Sequence changes in a minibinder against a DUF177 domain-containing protein

The target is a DUF177 domain-containing protein from Bdellovibrionota: MLKAQTHITAFPAGQTKIFEMDESVDWLGSLLSELNEEVSKDELAELETDMFLTMDGEVSRKKTGKLEDHIKVSAKLSTVFATRCIKSGKAMVDNLELDIKFVVIDHELISRYGYEEQTSLFVDEDEYELYSSKDNQFDLKEIIHEFIWLNKDPYPTLESED

The starting minibinder is: SNDEIEYLEFEIAKTKMKILRAQKKIAETERKIEEVKAAIESEEDEEELAKLEAKLIQLQYQLIQLKRYLAELEAELAALQ

The predicted pose of the binder on its target:
Amino acid sequence: MLKAQTHITAFPAGQTKIFEMDESVDWLGSLLSELNEEVSKDELAELETDMFLTMDGEVSRKKTGKLEDHIKVSAKLSTVFATRCIKSGKAMVDNLELDIKFVVIDHELISRYGYEEQTSLFVDEDEYELYSSKDNQFDLKEIIHEFIWLNKDPYPTLESED
Amino acid sequence: SNDEIEYLEFEIAKTKMKILRAQKKIAETERKIEEVKAAIESEEDEEELAKLEAKLIQLQYQLIQLKRYLAELEAELAALQ
């Protein structure tokens, strides 16, 4: 289980940790509640759909190379949540599936390497979204929140299946 | 204090990165809008045309909300500085 405030030292260097998490984890449950905030509890019950948020993937830590001590995360996030149809105002179900890939490097490397103007890095021939840590810590909840909100449909319609 | 300055500098840097990511998403959405507009001009099937037009409206809404989000981030950055 990954914590909302993540410490890099929680991961053994040179190892990959598999994780499977859902909304029963407090901070993921909070994100799902935030996604559902457009609808009331009564409306939620009437939709007859089980709402969920899952995030399954891998975390690996390496202490070598240009990026020094860093974390790579590769995951699939899937959520089914309640929202409002923009045309009718009725409560509706929407969904989102995301491939999440990000790398966390020490914030001092951003200025050292001049990464202030780029959003991603290639690591091992794959592109990872670029994030930073301070004091060997980073805010995982903030990162996942951003992935969700940049990619969810802000104004869905009942005729939309995307 | 030095710790407070470093914390603030880190928060500023994180907010700047959020701005860059929002700007990237805006540019991607603008490219998708142009692709859909081009597809609409060449599509002859009424059912496919209706789907494309619905997609265009959805993308235009997304663009408006992304620009609103960017403005909120820019205000947050200004408040930190």
């Amino acid at each position: 289980m990954l914590k909302a405030q993540t410490h890099i030292t929680a991961f053994p260097a040179g190892q990959t940790k598999i994780f499977e998490m859902d909304e029963s984890v407090d901070w993921l449950g909070s994100l799902l509640s935030e996604l559902n905030e457009e609808v009331s509890k009564d409306e939620l019950a009437e939709l007859e759909t089980d709402m969920f948020l899952t995030m399954d993937g891998e975390v690996s830590r390496k202490k070598t190379g240009k990026l020094e001590d860093h974390i790579k995360v590769s995951a699939k996030l899937s959520t089914v949540f309640a929202t409002r149809c923009i045309k009718s105002g009725k409560a509706m179900v929407d969904n989102l599936e995301l491939d999440i890939k990000f790398v966390v490097i020490d914030h001092e490397l951003i200025s050292r390497y001049g990464y202030e103007e780029q959003t991603s890095l290639f690591v091992d021939e794959d592109e990872y979204e670029l994030y930073s840590s301070k004091d060997n810590q980073f805010d995982l909840k903030e990162i996942i929140h951003e992935f969700i909100w940049l990619n969810k449909d802000p104004y869905p319609t009942l005729e939309s299946e995307d | 204090s030095n710790d407070e300055i470093e914390y603030l500098e880190f928060e500023i840097a994180k907010t700047k990165m959020k701005i860059l990511r929002a700007q990237k998403k805006i540019a991607e959405t603008e490219r998708k809008i142009e692709e859909v507009k081009a597809a609409i001009e060449s599509e002859e099937d009424e059912e496919e045309l209706a789907k494309l037009e619905a997609k265009l409206i959805q993308l235009q809404y997304q663009l408006i909300q992304l620009k609103r989000y960017l403005a909120e981030l820019e205000a947050e950055l200004a408040a930190l500085q």

All structures and effects of sequence changes described here are computed predictions, not measurements.

The first mutant, Q65F, has a higher predicted affinity than the starting design. On binder helix 2, the glutamine rests against target P154, whereas the phenylalanine also reaches W149 and Y155. An aromatic ring probably suits this cluster of rings better than a polar amide does. Nearby, binder Q62 gains a hydrogen bond to the backbone of target L150, while binder Q58 loses one to target D153. Q65F is carried forward.

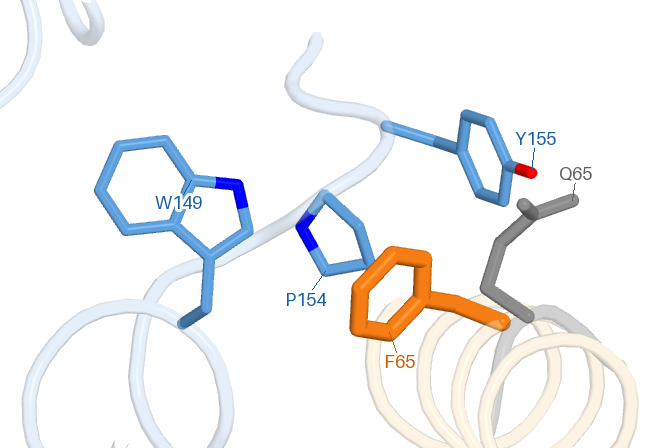
Q65F beside target W149, P154 and Y155, with the old side chain in gray, the new one in orange and target residues in blue. The close-ups each come from a single predicted structure, whose polar contacts are dashed; the text goes by what most predictions agree on, which may be fewer bonds.

L66M leaves predicted binding about the same. On helix 2, methionine lies against target L150, which the leucine only grazes, but the new hydrogen bond from binder Q62 and some helix 1 packing are lost. These changes may cancel, and L66 stays.

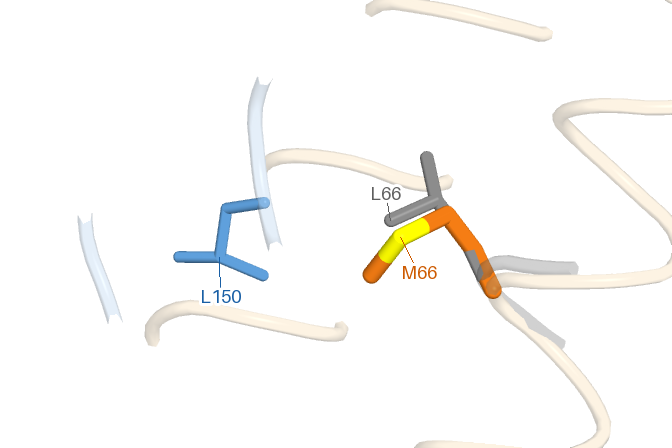
L66M beside target L150.

The predicted effect of K14Y+Y69W is positive. On helix 2, tryptophan extends the contact at position 69 from target L150 to H145 and W149 as well, and binder L66 settles against L150. On helix 1, position 14 trades a salt bridge with target E142 for glancing contacts. The broad indole ring is a plausible source of the gain, although neither edit is tested alone. Both join Q65F in the best design so far.

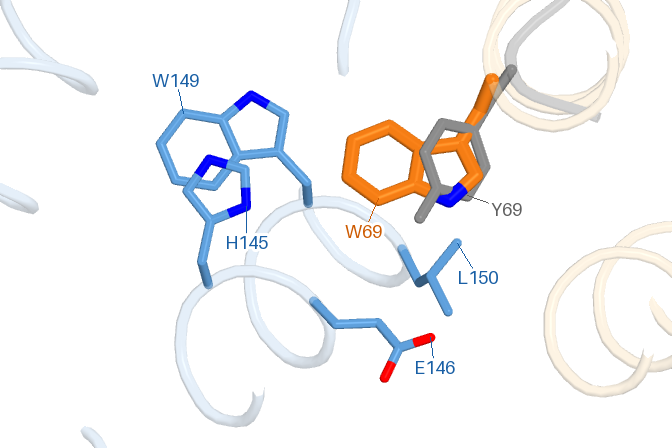
Y69W among target H145, E146, W149 and L150.

With K25L, predicted binding is weaker. The helix 1 lysine donates a hydrogen bond to target N151, while leucine leans on L150 instead. One turn away, binder R21 gains a salt bridge with target E129 but loses its hydrogen bond to Y131 and its packing against T119 and E146. The new nonpolar contact apparently does not repay the disturbed polar ones, and K25 is retained.

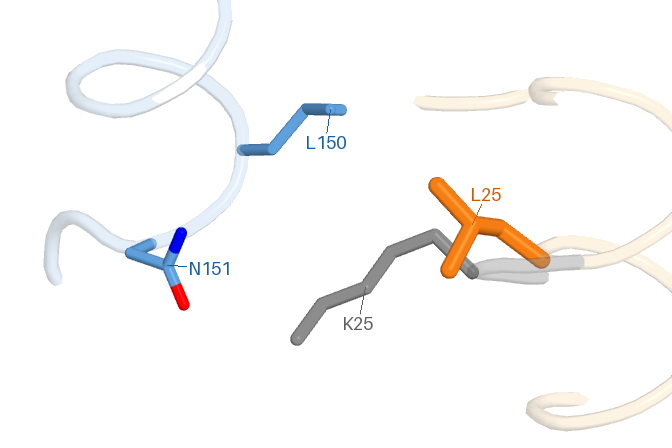
K25L beside target L150 and N151.

R21M+K25L is far less likely to bind, by the model. In the best design so far, R21 on helix 1 lies against target T119, Y131 and E146, forms a salt bridge with E146, and hydrogen bonds to Y131 and the L130 backbone. The mutant sits differently on the target, with M21 against target K152 and P154, and L25 against target W149 and L150. Methionine cannot replace the arginine's polar bonds, which may explain the shift. Both edits are discarded.

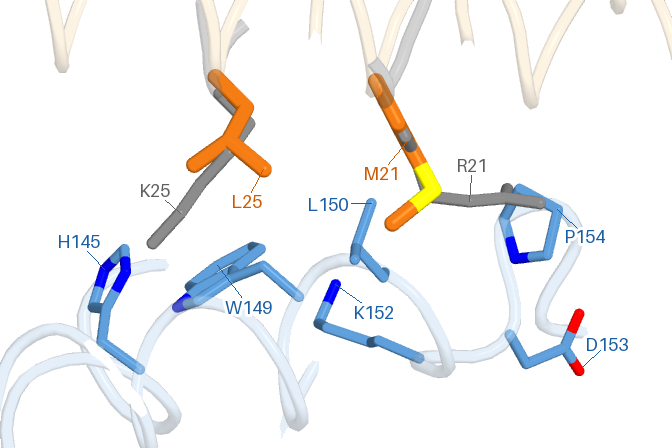
R21M+K25L near target W149, L150, K152 and P154, with the old binder laid onto the new pose.

L20G has a neutral predicted effect. Removing this helix 1 side chain gives up contact with target E117 and leaves only a faint one with T119, while binder M17 picks up target Y131. The leucine seems to contribute little against this acidic loop, though the edit is not adopted.

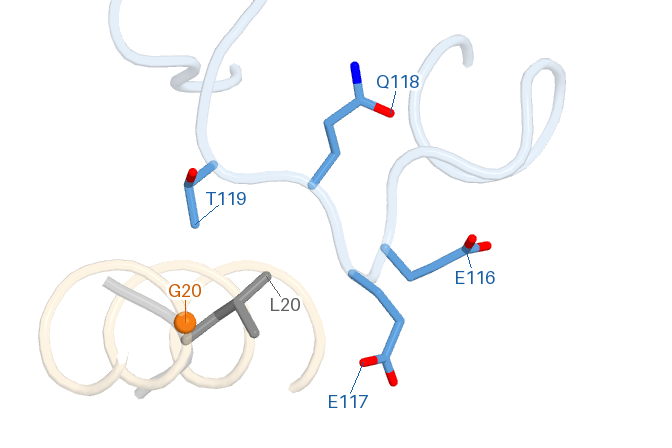
L20G beside target E116, E117, Q118 and T119.

For F10Q+Q62L, predicted affinity is much lower. On helix 1, glutamine keeps the phenylalanine's contacts with target H107 and K134 but not S133. On helix 2, leucine still meets target P154 but cannot hydrogen bond to the L150 backbone, and binder L66 also leaves L150. Either the lost ring or the lost bond could be responsible, and the pair is dropped.

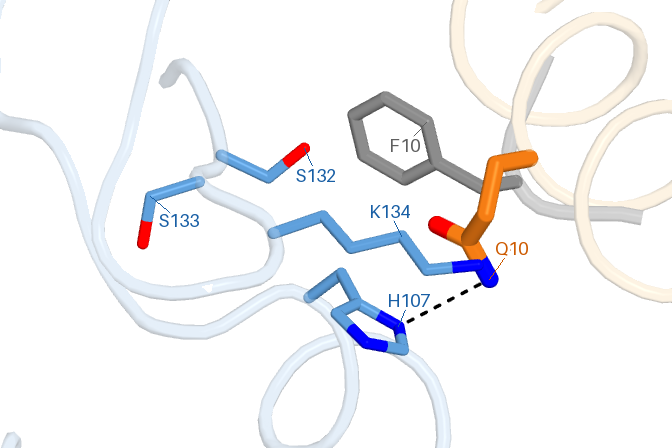
F10Q beside target H107, S132, S133 and K134.

K24E+Y61F makes no appreciable difference to predicted binding. On helix 1, glutamate keeps a hydrogen bond and packing with target T119, but replaces a salt bridge to E129 with a close approach of like charges. On helix 2, phenylalanine holds target Y155 and loses I86. Tolerance of the charge reversal suggests that the salt bridge is worth little, as is common for pairs exposed to water. Neither edit is kept.

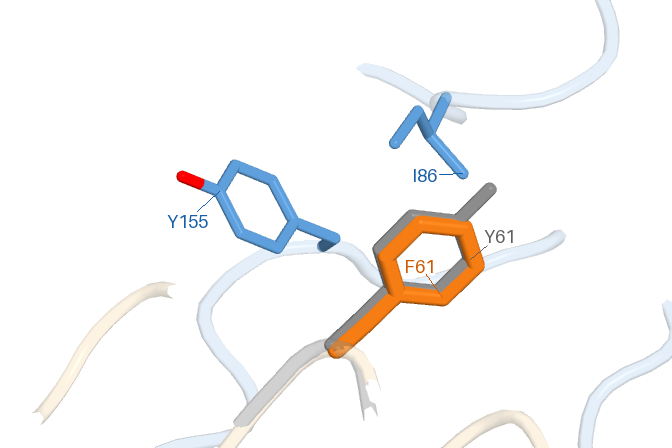
Y61F beside target I86 and Y155.

K24M+F65I has a negative predicted effect. Methionine stays against target T119 without the lysine's polar bonds, and isoleucine contacts target P154 and Y155 but not W149. Binder Q62 and L66 both lose their hold on target L150. Since position 24 has already tolerated a glutamate, the missing ring at 65 is the likelier cause. The mutant is set aside.

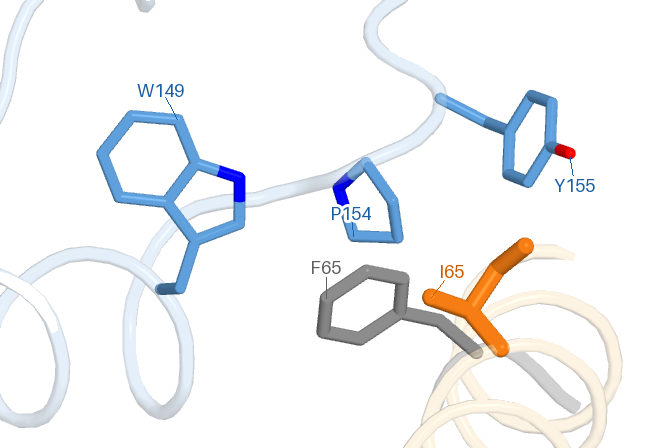
F65I beside target W149, P154 and Y155.

R21E makes predicted binding far weaker and is rejected. The mutant cannot be placed reliably on the target, so no new contacts can be described. A short, acidic side chain would presumably be repelled by target E146, the arginine's salt bridge partner, and could not donate a hydrogen bond to the L130 backbone.

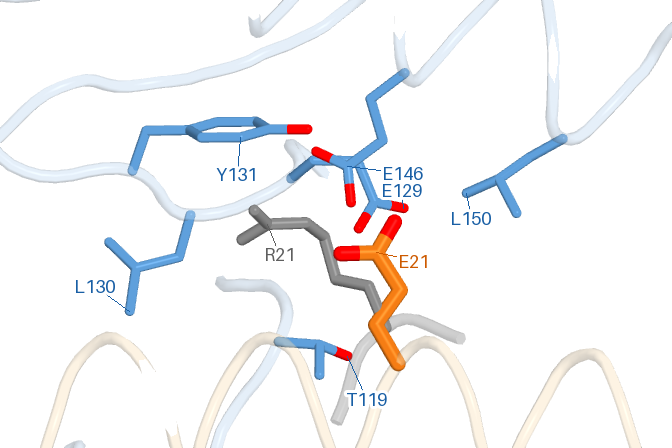
R21E with target T119, E129, L130, Y131 and E146.

By the model, K24L+Q62F is about as likely to bind as the best design so far. Leucine keeps only the packing against target T119. Phenylalanine exchanges the hydrogen bond to the target L150 backbone for packing on that residue and still touches P154. Binder L66 leaves target L150, and binder Q58 regains its bond to target D153. The polar bonds at 24 and 62 thus appear dispensable, but the edits are not carried forward.

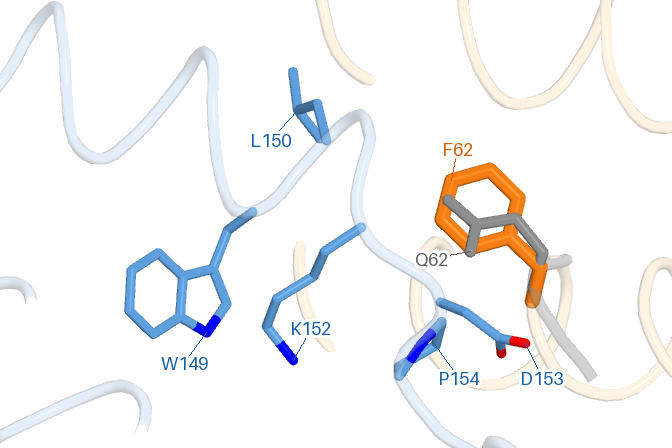
Q62F near target L150, D153 and P154.

The predicted effect of Y14S+R21F is strongly negative, and no dependable binding arrangement emerges. Binder Y14 only brushes target Y131, S132, E142 and I143, so suspicion falls mainly on position 21, where phenylalanine offers bulk without charge or hydrogen bond donors. The serine may contribute too, and both edits are abandoned.

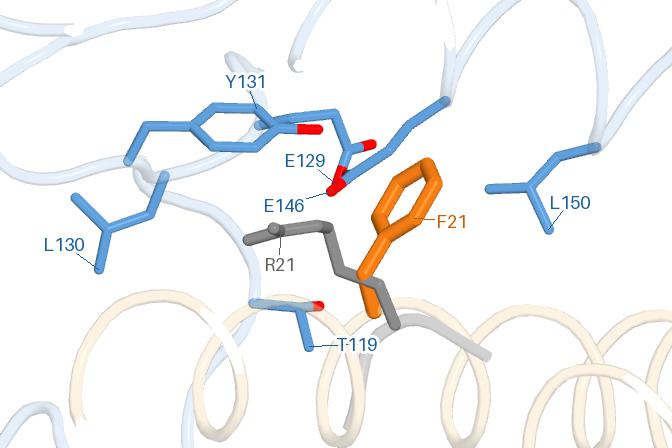
R21F with target T119, L130, Y131 and E146.

Y61L+Q62V leaves predicted affinity essentially unchanged and is not retained. Leucine keeps target Y155 but not I86, and valine keeps target P154 but not the bond to the L150 backbone. Smaller nonpolar side chains seem sufficient along this target loop. Because that bond and the contact of binder L66 with target L150 are again lost without cost, F10Q becomes the likelier cause of the drop with F10Q+Q62L.

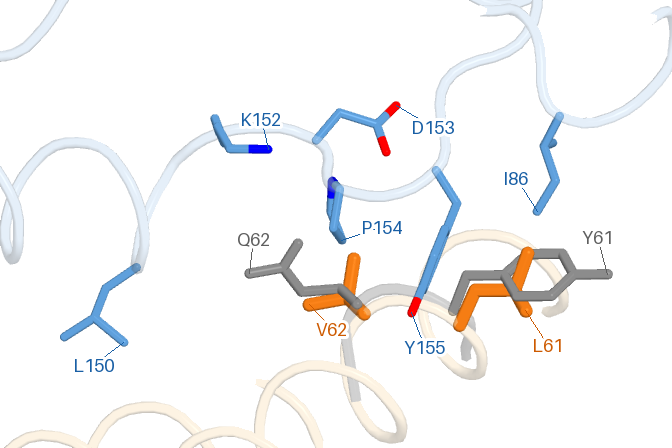
Y61L+Q62V near target I86, L150, P154 and Y155.

With M17K+Y61F, predicted binding holds steady. On helix 1, methionine lies against target I110 and L130, whereas lysine hydrogen bonds to the backbone of Y115, E116 and Q118, perhaps an even exchange of nonpolar for polar contact. Binder F61 touches target I86 and Y155 as the tyrosine does, suggesting that the hydroxyl is unnecessary. The best design so far stands.

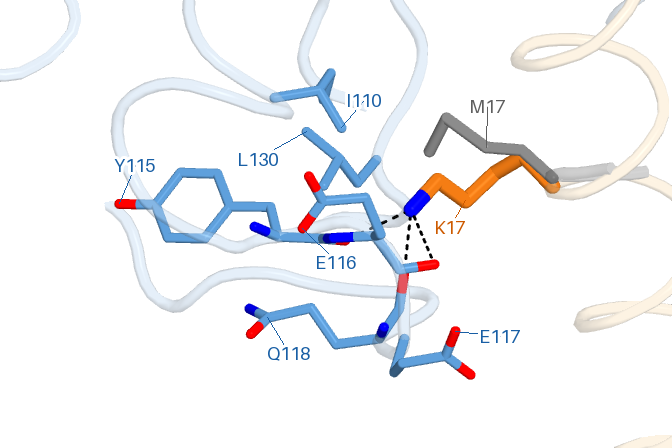
M17K among target I110, Y115, E116, Q118 and L130.

L20N neither raises nor lowers predicted affinity appreciably. Asparagine replaces the leucine's packing against target E117 with a hydrogen bond to the E116 backbone, and binder M17 gains target Y131 and S132. The new bond may do little more than replace one to water, and the edit is not taken up.

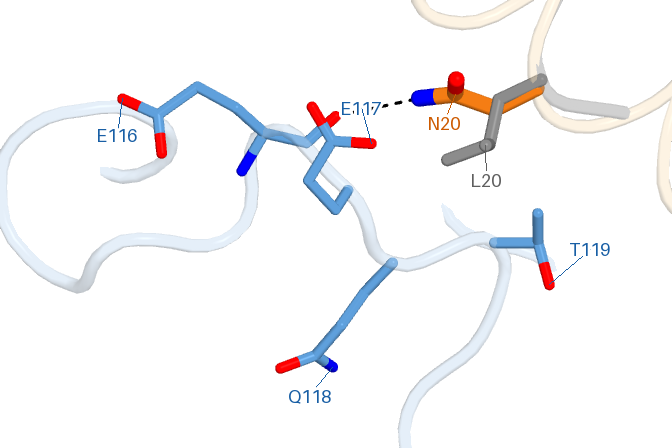
L20N beside target E116, E117, Q118 and T119.

R21M alone gives a far lower predicted affinity, with no trustworthy placement of the binder. Replacing the arginine is therefore enough for a large predicted loss without K25L. Methionine is also long and flexible, so what matters is probably the charged guanidinium group and its bonds to target E146, Y131 and L130. R21 remains.

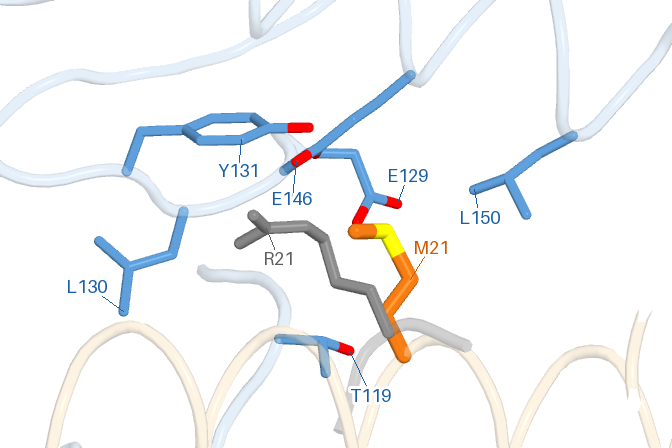
R21M with target T119, L130, Y131 and E146.

Q62M+F65L is less likely to bind, according to the model. Both new side chains touch target P154, but position 62 loses its bond to the target L150 backbone and position 65 loses target W149. Binder W69 also parts from target H145, and binder R21 loses its bond to target Y131. As with isoleucine, an aliphatic residue at 65 seems a poor substitute for the ring, although neither is tested alone. The edits are dropped.

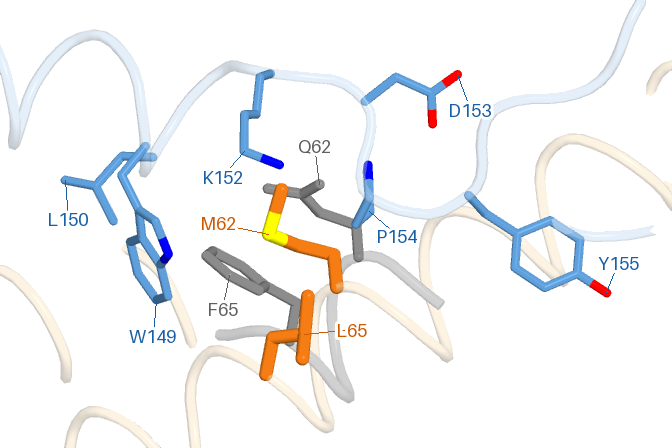
Q62M+F65L near target W149, L150, P154 and Y155.

For L20R, the predicted effect is neutral. Arginine keeps the leucine's contact with target E117, adds a salt bridge to it, and both touches E116 and hydrogen bonds to its backbone. The contacts do not explain why this apparently good match brings no gain, and L20 stays.

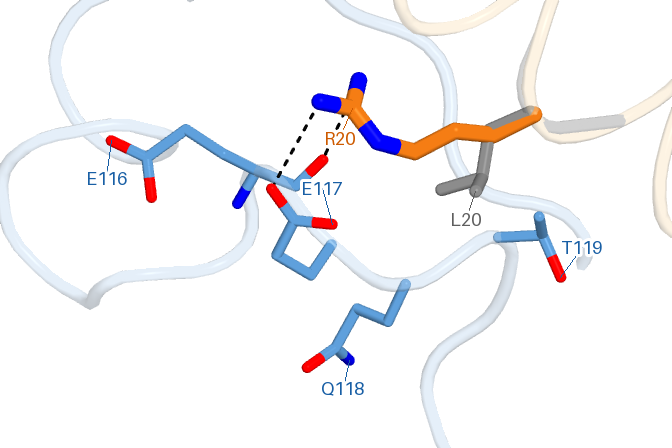
L20R beside target E116, E117, Q118 and T119.

The best design overall is K14Y+Q65F+Y69W, with much stronger predicted binding than the starting design and a confidently modelled interface: SNDEIEYLEFEIAYTKMKILRAQKKIAETERKIEEVKAAIESEEDEEELAKLEAKLIQLQYQLIFLKRWLAELEAELAALQ

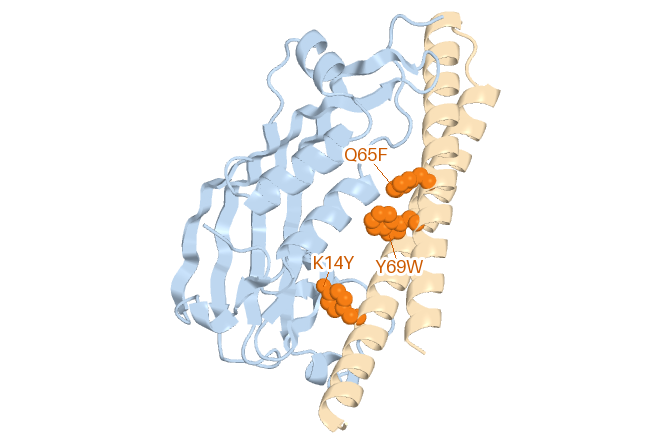
The final complex, with the target in pale blue, the binder in pale orange and the side chains changed by K14Y+Q65F+Y69W as orange spheres.

The predictions favor a binder that offers this target a polar anchor on helix 1 and aromatic side chains on helix 2. The anchor is R21, which engages target E146, Y131 and the L130 backbone. On the same helix, lysine is preferred to leucine at 25, where it reaches target N151, and position 10 probably needs its ring against target H107, S133 and K134. On helix 2, the preference is for phenylalanine at 65, against target W149 and P154, and for tryptophan at 69, against target H145, W149 and L150, though W69 is only tested together with Y14.

Binder positions 17, 20, 24, 61, 62 and 66 each accept at least one substitution with little predicted change, and extra polar bonds to the target loop around E116 and E117 bring no evident benefit. The predictions argue against an acidic or nonpolar residue at 21 above all, against leucine at 25, and, less certainly, against glutamine at 10 or an aliphatic side chain at 65.